# Side-chain chemistry of a minibinder against an OmpA-like domain

A surface that mixes arginines with exposed hydrophobic side chains poses a chemical problem: a binder must cover nonpolar atoms while accommodating charges that are costly to remove from water. This site, on an OmpA-like domain-containing protein from Alphaproteobacteria, spreads such a mixture across a helix and neighbouring strands.

Target sequence: MRVDFLGATTRLTPDAERSLGSLAATMAESDGRLQLKAYAGGTGEPLGSARRLSLSRALAVRSFLIEQGIRSTRIDVRALGRAEDSGPPERVDIVLLTQ

Starting 94-residue minibinder: GRLWELAARGTPEGLRELLAEMSRRLEEFLRKVGDLEDPDFVAMQDAYVQFIDYFPPEPGMTAEDYQAMLDPAIARRLLDAFERAYERFRRRQQ

The two are predicted to dock like this:
């Protein structure tokens, strides 16, 4: 699952909130964990700033999921800074970690 | 402190609790101050990302894997830096 961000913001879009709400409902039925892989800053941005913005994005997603009832220890955060793949540079990827 | 106690347990569960608590403190800071460039927020974030770089949590990691990975001197230094920055923030909230 993927959550996109606009520009250099940490604000969740309405589409992102809907997707995360659905994910949280699914997670309530299981014991799995989530890994949040956060990215920020395209080419040319300082790595430290990109890394910190990506962390703030992961934290925004994490905060929303906790508000939806997900226990905080079920959420692993990875602030990866600048994306090195061909995917959107301003995003959080959410990976389901099974038992 | 409390963060070090969680790290010192030497278990994947302790590491997850540690990271969850550090994340909670970062969220609190961001919510109350809201300035991504605040020096104490930057210091907390830097300590967090460096901690994960040195001691990355991996799916399926055993207590033995974690104990072999953990460097107590590095972990303590990073957690102390995080905690000092958090305490400066807390004093500003008085």
């Amino acid at each position: 699952m993927r959550v996109d961000f606009l520009g250099a913001t940490t604000r969740l879009t309405p589409d992102a909130e809907r997707s995360l709400g659905s994910l949280a409902a699914t997670m309530a039925e299981s014991d799995g964990r989530l890994q949040l892989k956060a990215y920020a800053g395209g080419t040319g941005e300082p790595l430290g700033s990109a890394r910190r913005l990506s962390l703030s994005r992961a934290l925004a997603v994490r905060s929303f999921l906790i508000e939806q009832g997900i226990r905080s220890t079920r959420i692993d955060v990875r602030a990866l800074g600048r994306a090195e793949d061909s995917g959107p540079p301003e995003r959080v990827d959410i990976v389901l970690l099974t038992q | 402190g409390r963060l070090w106690e969680l790290a010192a347990r030497g278990t994947p569960e302790g590491l997850r609790e540690l990271l969850a608590e550090m994340s909670r403190r970062l969220e609190e800071f961001l919510r109350k101050v809201g300035d991504l460039e605040d020096p104490d927020f930057v210091a907390m974030q830097d300590a967090y990302v460096q901690f994960i770089d040195y001691f990355p949590p991996e799916p399926g990691m055993t207590a033995e894997d974690y104990q072999a990975m953990l460097d107590p001197a590095i972990a303590r230094r990073l957690l102390d830096a995080f905690e000092r920055a958090y305490e400066r923030f807390r004093r500003r909230q008085q």

All structures are predicted, and every effect on binding is computed from them rather than measured. The binder meets the target through helices 2 and 3 and the following loop. Each candidate is made from, and compared with, the reference, meaning the best design up to that point.

## 1. Glu17Asp + Gln45Glu + Val49Arg

Glu17Asp + Gln45Glu + Val49Arg ranks far worse than the starting design, which remains the reference. Originally, binder Gln45 hydrogen-bonds to target Ser56 and the Arg52 backbone, while binder Glu17 and Val49 only graze the surface. The candidate has no reliable binding pose. Repulsion between the new arginine and target Arg51 is plausible, but no edit is isolated.

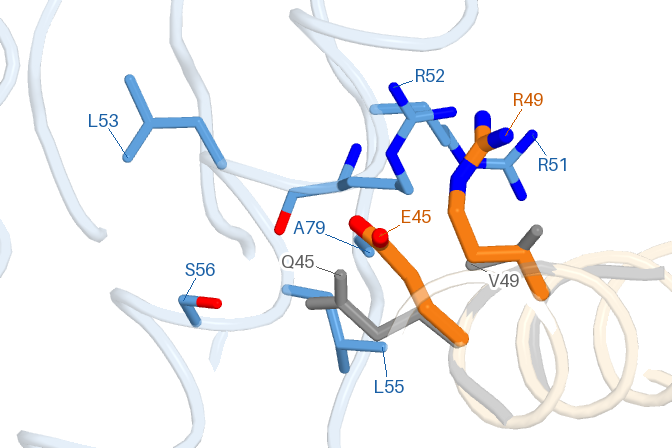
Gln45Glu and Val49Arg are laid onto the reference pose near target Arg51, Arg52, Leu55 and Ser56, with old side chains gray, new ones orange and target residues blue. Each close-up shows one of several predicted models, with close polar atoms joined by dashes; some don't hold up in repeat predictions, and the text doesn't count them.

## 2. Val49Ile

With Val49Ile, predicted affinity rises sharply. Valine on helix 3 scarcely reaches target Arg51, Leu55 and Ala79, whereas isoleucine rests against Arg51, Arg52 and Leu55. Its extra carbon probably fills a gap lined by the leucine and the aliphatic stems of the arginines. This candidate becomes the reference.

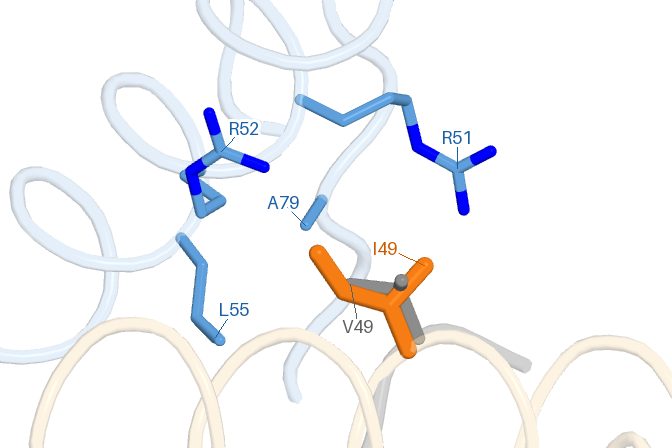
Val49Ile is shown with target Arg51, Arg52, Leu55 and Ala79.

## 3. Leu26Arg + Glu27Asp + Asp53Arg

Leu26Arg + Glu27Asp + Asp53Arg is much less likely to bind, by the model, and is dropped. In the reference, binder Leu26 covers target Leu59, and binder Glu27 and Asp53 form salt bridges with target Arg62 and Arg51, respectively. The candidate cannot be placed with confidence. Trading a hydrophobic residue and an acid for arginines probably suits this basic surface poorly.

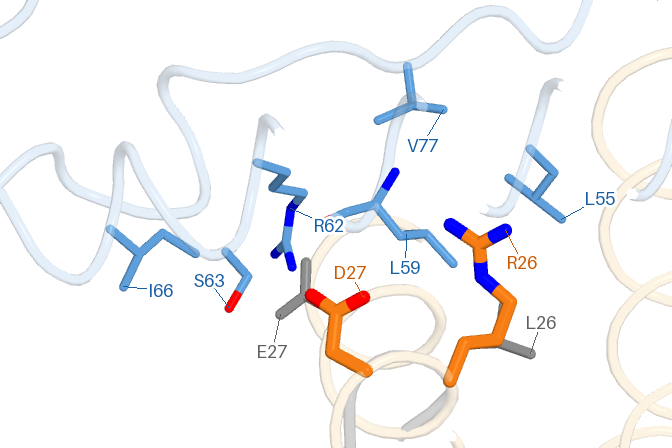
Glu27Asp and Leu26Arg are overlaid on the reference pose beside target Leu59, Arg62 and Ser63.

## 4. Ala20Ile

Ala20Ile lowers predicted affinity, so alanine stays. On helix 2, Ala20 touches target Ser72 and hydrogen-bonds through its backbone to target Arg62. Isoleucine reaches target Thr73 as well as Ser72, and binder Arg16 gains a hydrogen bond to the Thr73 backbone, but the bond to Arg62 disappears. The larger side chain may hold the helix too far away to make it.

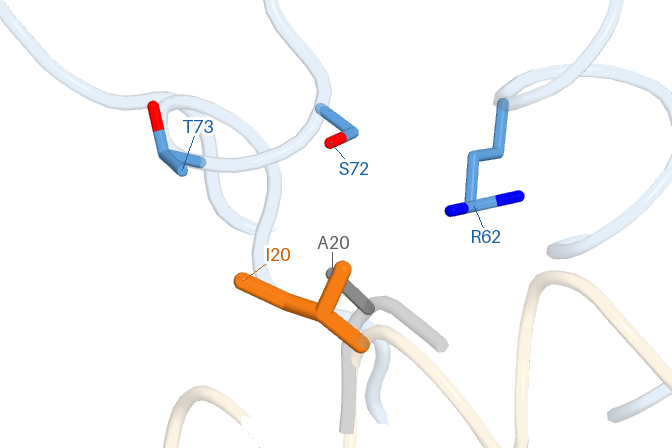
Ala20Ile appears beside target Arg62, Ser72 and Thr73.

## 5. Ser23Asp + Ile49Gln + Asp53Glu

Predicted affinity falls steeply with Ser23Asp + Ile49Gln + Asp53Glu, and the reference stands. The edits alter the binder's Ser23 contact with target Arg62, its hydrophobic packing at Ile49 and its salt bridge to target Arg51. No dependable pose emerges, so the cost of a polar residue at position 49 is only one possible explanation.

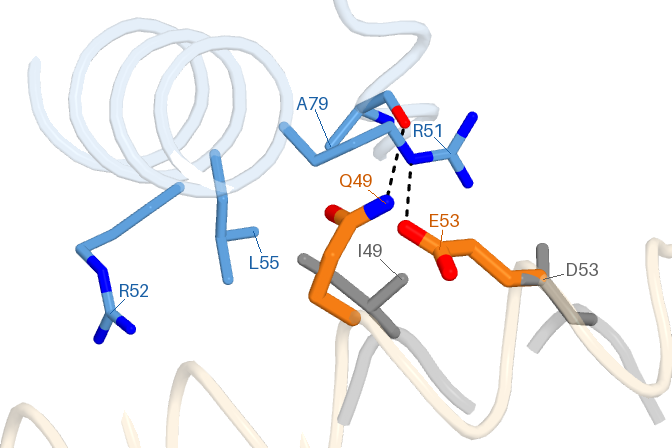
Ile49Gln and Asp53Glu are drawn with target Arg51, Arg52, Leu55 and Ala79.

## 6. Arg24Asn + Ile49Trp

Arg24Asn + Ile49Trp ranks far worse and is not kept. Binder Asn24 hydrogen-bonds to target Arg62, which the arginine only brushed. Binder Trp49 bonds to the target Ala79 backbone but leaves Leu55. Nearby, binder Gln45 loses its hydrogen bonds, and the salt bridge to target Arg52 passes from binder Asp46 to Glu37. These shifts suggest that the indole is too large, although the edits are not separated.

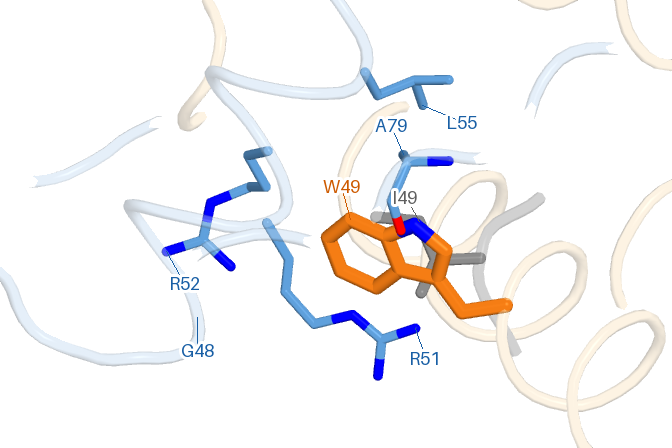
Ile49Trp is shown among target Arg51, Arg52, Leu55 and Ala79.

## 7. Glu27Gln + Ile49Val

By the model, Glu27Gln + Ile49Val is far less likely to bind, and neither edit is retained. Binder Gln27 replaces the salt bridge to target Arg62 with a hydrogen bond and also bonds to the target Leu59 backbone. Binder Val49 touches target Arg51 and Leu55 but misses Arg52. Given candidate 2, the return to valine could account for much of the loss.

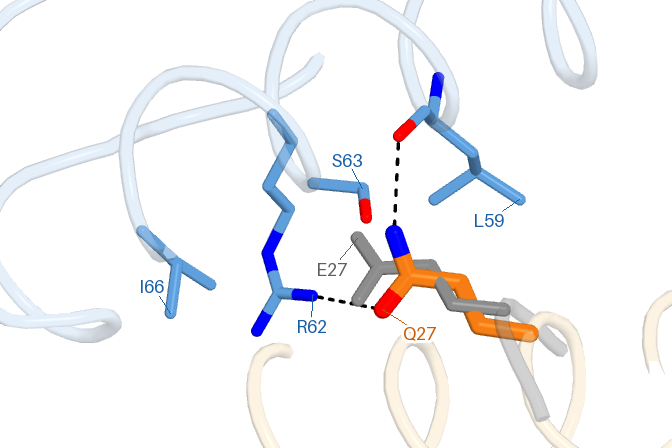
Glu27Gln is drawn beside target Leu59, Arg62, Ser63 and Ile66.

## 8. Ser23Glu + Gln50Glu + Ile52Thr

Ser23Glu + Gln50Glu + Ile52Thr ranks better, and all three edits enter the reference. Where binder Ser23 simply touches target Arg62, glutamate forms a salt bridge with it and lies against target Leu59 and Val77. Binder Ala20 loses contact with target Ser72. Neither Glu50 nor Thr52 of the binder touches the target consistently, making Glu23 the likeliest contributor, though it is not tested alone.

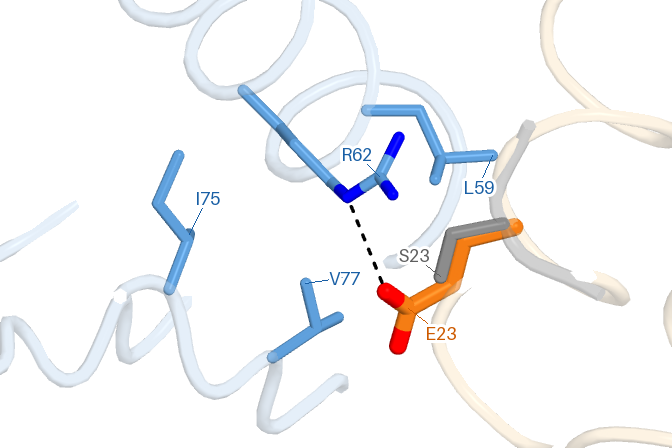
Ser23Glu appears with target Leu59, Arg62, Ile75 and Val77.

## 9. Glu23Gly + Arg24Trp

With Glu23Gly + Arg24Trp, predicted affinity falls, leaving the reference unchanged. Glycine gives up the salt bridge and nearly all packing at position 23, and binder Glu27 no longer lies against target Arg62. Binder Trp24 finds target Ile66, apparently without compensating. Glycine may also destabilize helix 2.

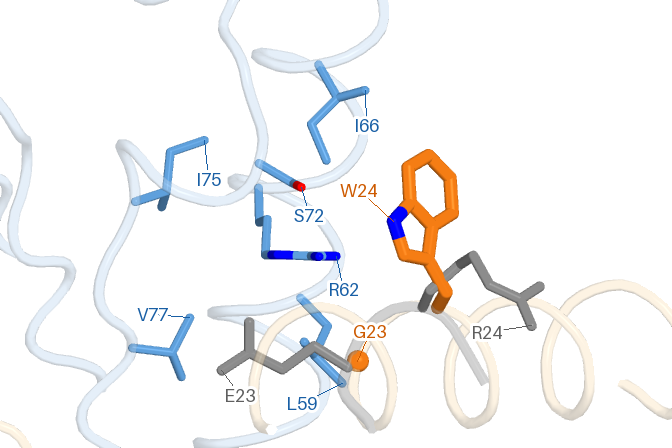
Glu23Gly and Arg24Trp are shown near target Leu59, Arg62, Ile66 and Val77.

## 10. Ile49Gln

Ile49Gln alone ranks far worse, so isoleucine is retained. Glutamine keeps contact with target Arg51 but loses Arg52 and Leu55. Among other losses, binder Gln45 no longer hydrogen-bonds to target Ser56. A polar amide appears to be a poor substitute for a branched hydrocarbon on this patch.

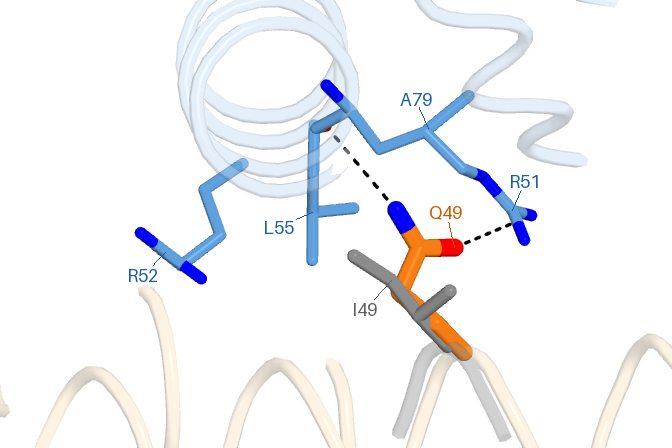
Ile49Gln is pictured with target Arg51, Arg52, Leu55 and Ala79.

## 11. Glu27Gln + Gly60Gln

Glu27Gln + Gly60Gln leaves predicted affinity about the same and is not adopted. Binder Gln27 preserves the packing against target Leu59, Arg62 and Ser63, with a hydrogen bond in place of the salt bridge. In the binder loop, Gln60 only skims target Thr98 and Gln99. The charge at position 27 seems dispensable, which further implicates valine in candidate 7.

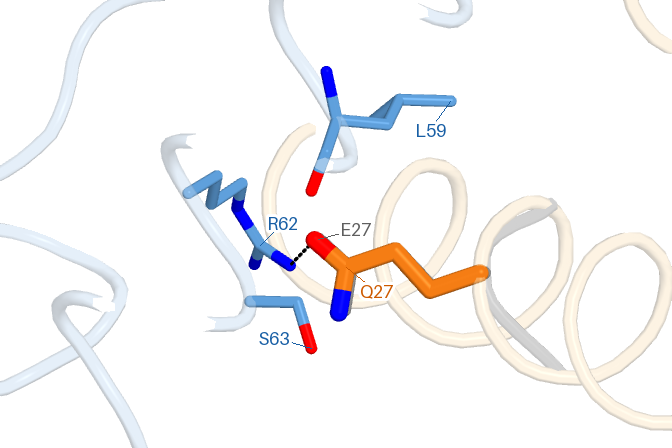
Glu27Gln is shown against target Leu59, Arg62 and Ser63.

## 12. Gln45Trp

Gln45Trp makes binding much less likely, by the model, and is discarded. Tryptophan on helix 3 contacts target Arg51, Arg52 and Leu55 but lacks glutamine's hydrogen bonds. Helix 2 gains some contacts, yet its Leu26 and Glu27 both lose target Leu59. The bulky ring may change how the whole binder sits.

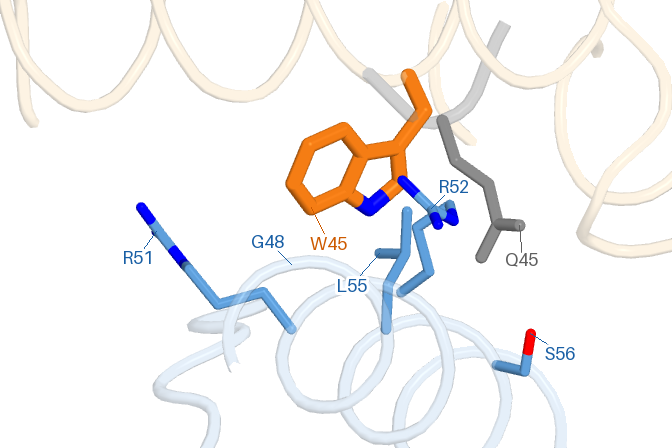
Gln45Trp is drawn with target Arg51, Arg52, Leu55 and Ser56.

## 13. Gln45Tyr

Gln45Tyr ranks worse, and the reference holds. Like tryptophan, tyrosine exchanges glutamine's hydrogen bonds for added contact with target Arg51, while binder Leu26 and Glu27 part from target Leu59. A new salt bridge from binder Glu37 to target Arg52 does not make up the difference. Aromatic bulk again seems to disturb the neighbouring helix.

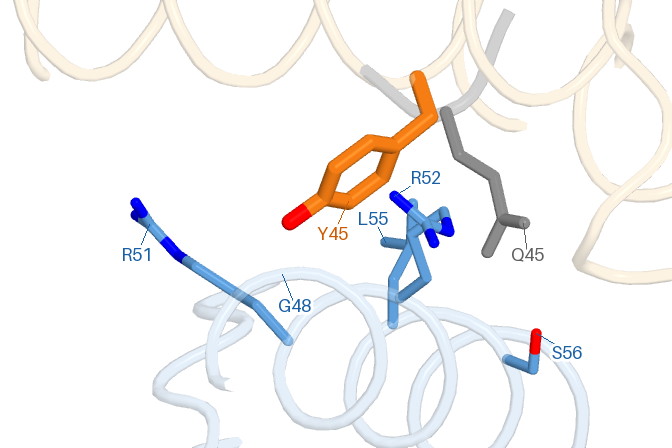
Gln45Tyr appears beside target Arg51, Arg52, Leu55 and Ser56.

## 14. Gln45Ala + Pro59Asn

Predicted affinity rises with Gln45Ala + Pro59Asn, which becomes the reference. Alanine keeps only the packing against target Arg52, and binder Leu30 now reaches target Ser56. In the binder loop, Pro59 hardly meets target Gln99, whereas asparagine rests against it and hydrogen-bonds to target Arg33 and the Thr98 backbone.

Either edit may supply the gain. The glutamine's hydrogen bonds are evidently expendable in this combination, which supports size as the difficulty with the aromatic residues.

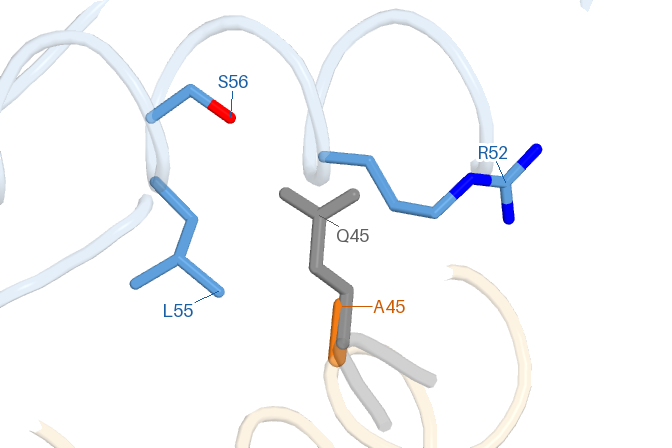
Gln45Ala is shown with target Arg52, Leu55 and Ser56.

## 15. Glu23Phe

Glu23Phe causes a large fall in predicted affinity and is not carried forward. Phenylalanine touches target Leu59, Arg62 and Val77, just as glutamate does, but cannot form the salt bridge. This single edit suggests that charge pairing matters here, although the size of the ring may add to the penalty.

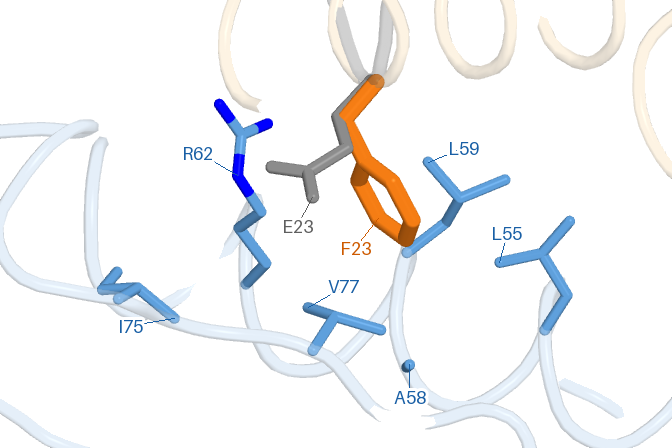
Glu23Phe is drawn among target Leu55, Leu59, Arg62 and Val77.

## 16. Glu23Ile + Val42Leu

Glu23Ile + Val42Leu ranks far worse, so both are set aside. Binder Ile23 retains the packing without the salt bridge, and binder Leu42 meets target Arg52 as valine does. Helix 3 gains contacts with target Val77 and Ala79, but binder Ala20 loses its backbone bond to target Arg62. Poorer polar pairing with that arginine is a likely cause, though Leu42 may contribute.

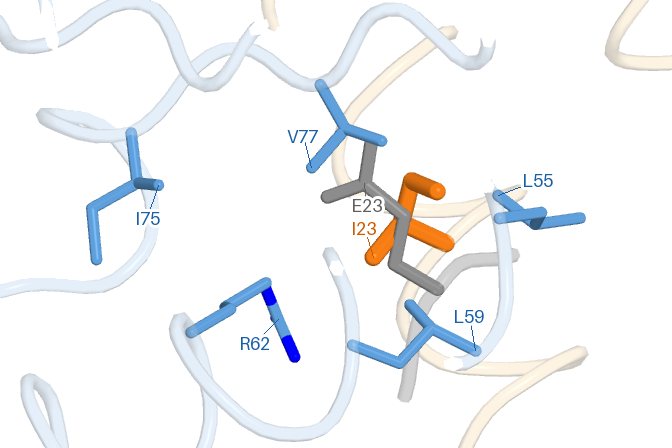
Glu23Ile is pictured near target Leu59, Arg62, Ile75 and Val77.

## 17. Pro57Leu

Pro57Leu is about as likely to bind as the reference, by the model, and proline stays. Both residues hydrogen-bond to target Arg78 through the backbone of the binder loop. An interaction made by the main chain plausibly explains why the side chain matters little.

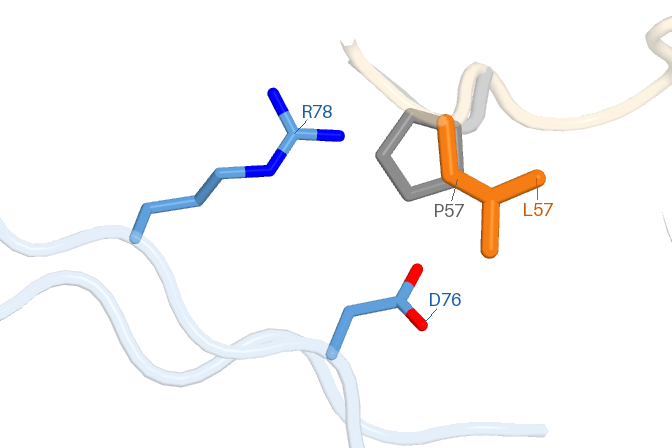
Pro57Leu appears with target Asp76 and Arg78.

## 18. Glu23Val

With Glu23Val, the candidate ranks worse and glutamate is kept. Valine maintains contact with target Leu59, Arg62 and Val77 but forfeits the salt bridge. Binder Tyr48 gains packing and a hydrogen bond at target Val77, and binder Ile49 reaches target Ala79. These additions apparently cannot replace the charge pair.

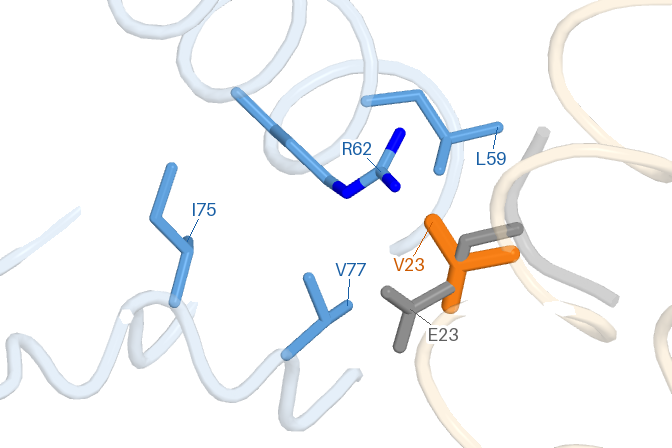
Glu23Val is shown beside target Leu59, Arg62, Ile75 and Val77.

## 19. Gly60Asp

Predicted affinity is essentially unchanged by Gly60Asp, and the reference is retained. Glycine and aspartate alike make only glancing contact with target Gln99, while binder Arg16 picks up target Thr73. The added acid finds no charged partner from this loop position, which may explain its lack of effect.

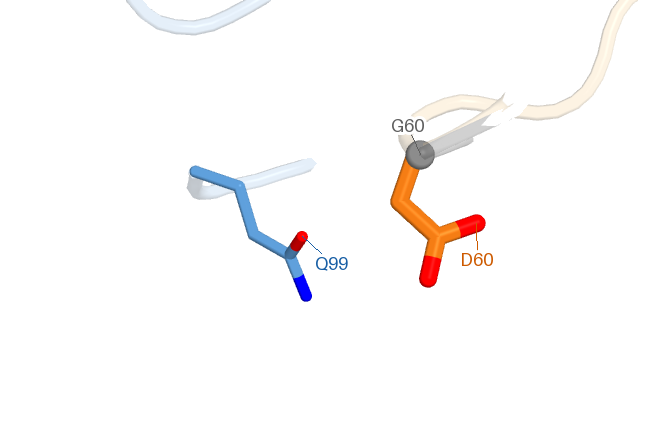
Gly60Asp is drawn next to target Gln99.

## The best design and what the predictions favor

Candidate 14 is the best design overall, ranking far better than the start with a confidently predicted interface. It carries Ser23Glu + Gln45Ala + Val49Ile + Gln50Glu + Ile52Thr + Pro59Asn.

Final sequence: GRLWELAARGTPEGLRELLAEMERRLEEFLRKVGDLEDPDFVAMADAYIEFTDYFPPENGMTAEDYQAMLDPAIARRLLDAFERAYERFRRRQQ

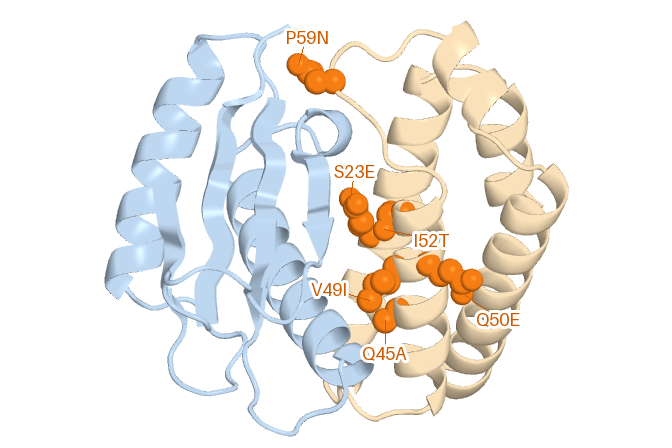
The whole final complex shows the target in pale blue and the binder in pale orange, with side chains that differ from the start as orange spheres.

The predictions most clearly favor two binder residues. Isoleucine at position 49 fits against target Arg51, Arg52 and Leu55, and glutamate at position 23 pairs with target Arg62 while covering Leu59 and Val77. A small residue at binder position 45 and a hydrogen-bonding asparagine at 59 are favored together, and alanine is preferred to isoleucine at 20.

Around these, binder Asp46 and Asp53 pair with target Arg52 and Arg51, while binder Leu26 and Tyr48 cover target Leu59 and Leu55, although none is tested alone. The binder appears to tolerate glutamine at 27, leucine at 57, and glutamine or aspartate at 60.

The predictions argue against aromatic bulk at binder position 45, hydrophobic replacements at 23, and smaller, polar or much larger residues at 49. New arginines facing the basic target helix also fare poorly, though only tested alongside other edits. Overall, the model favors acids placed within reach of the target's arginines, around closely fitted hydrophobic side chains.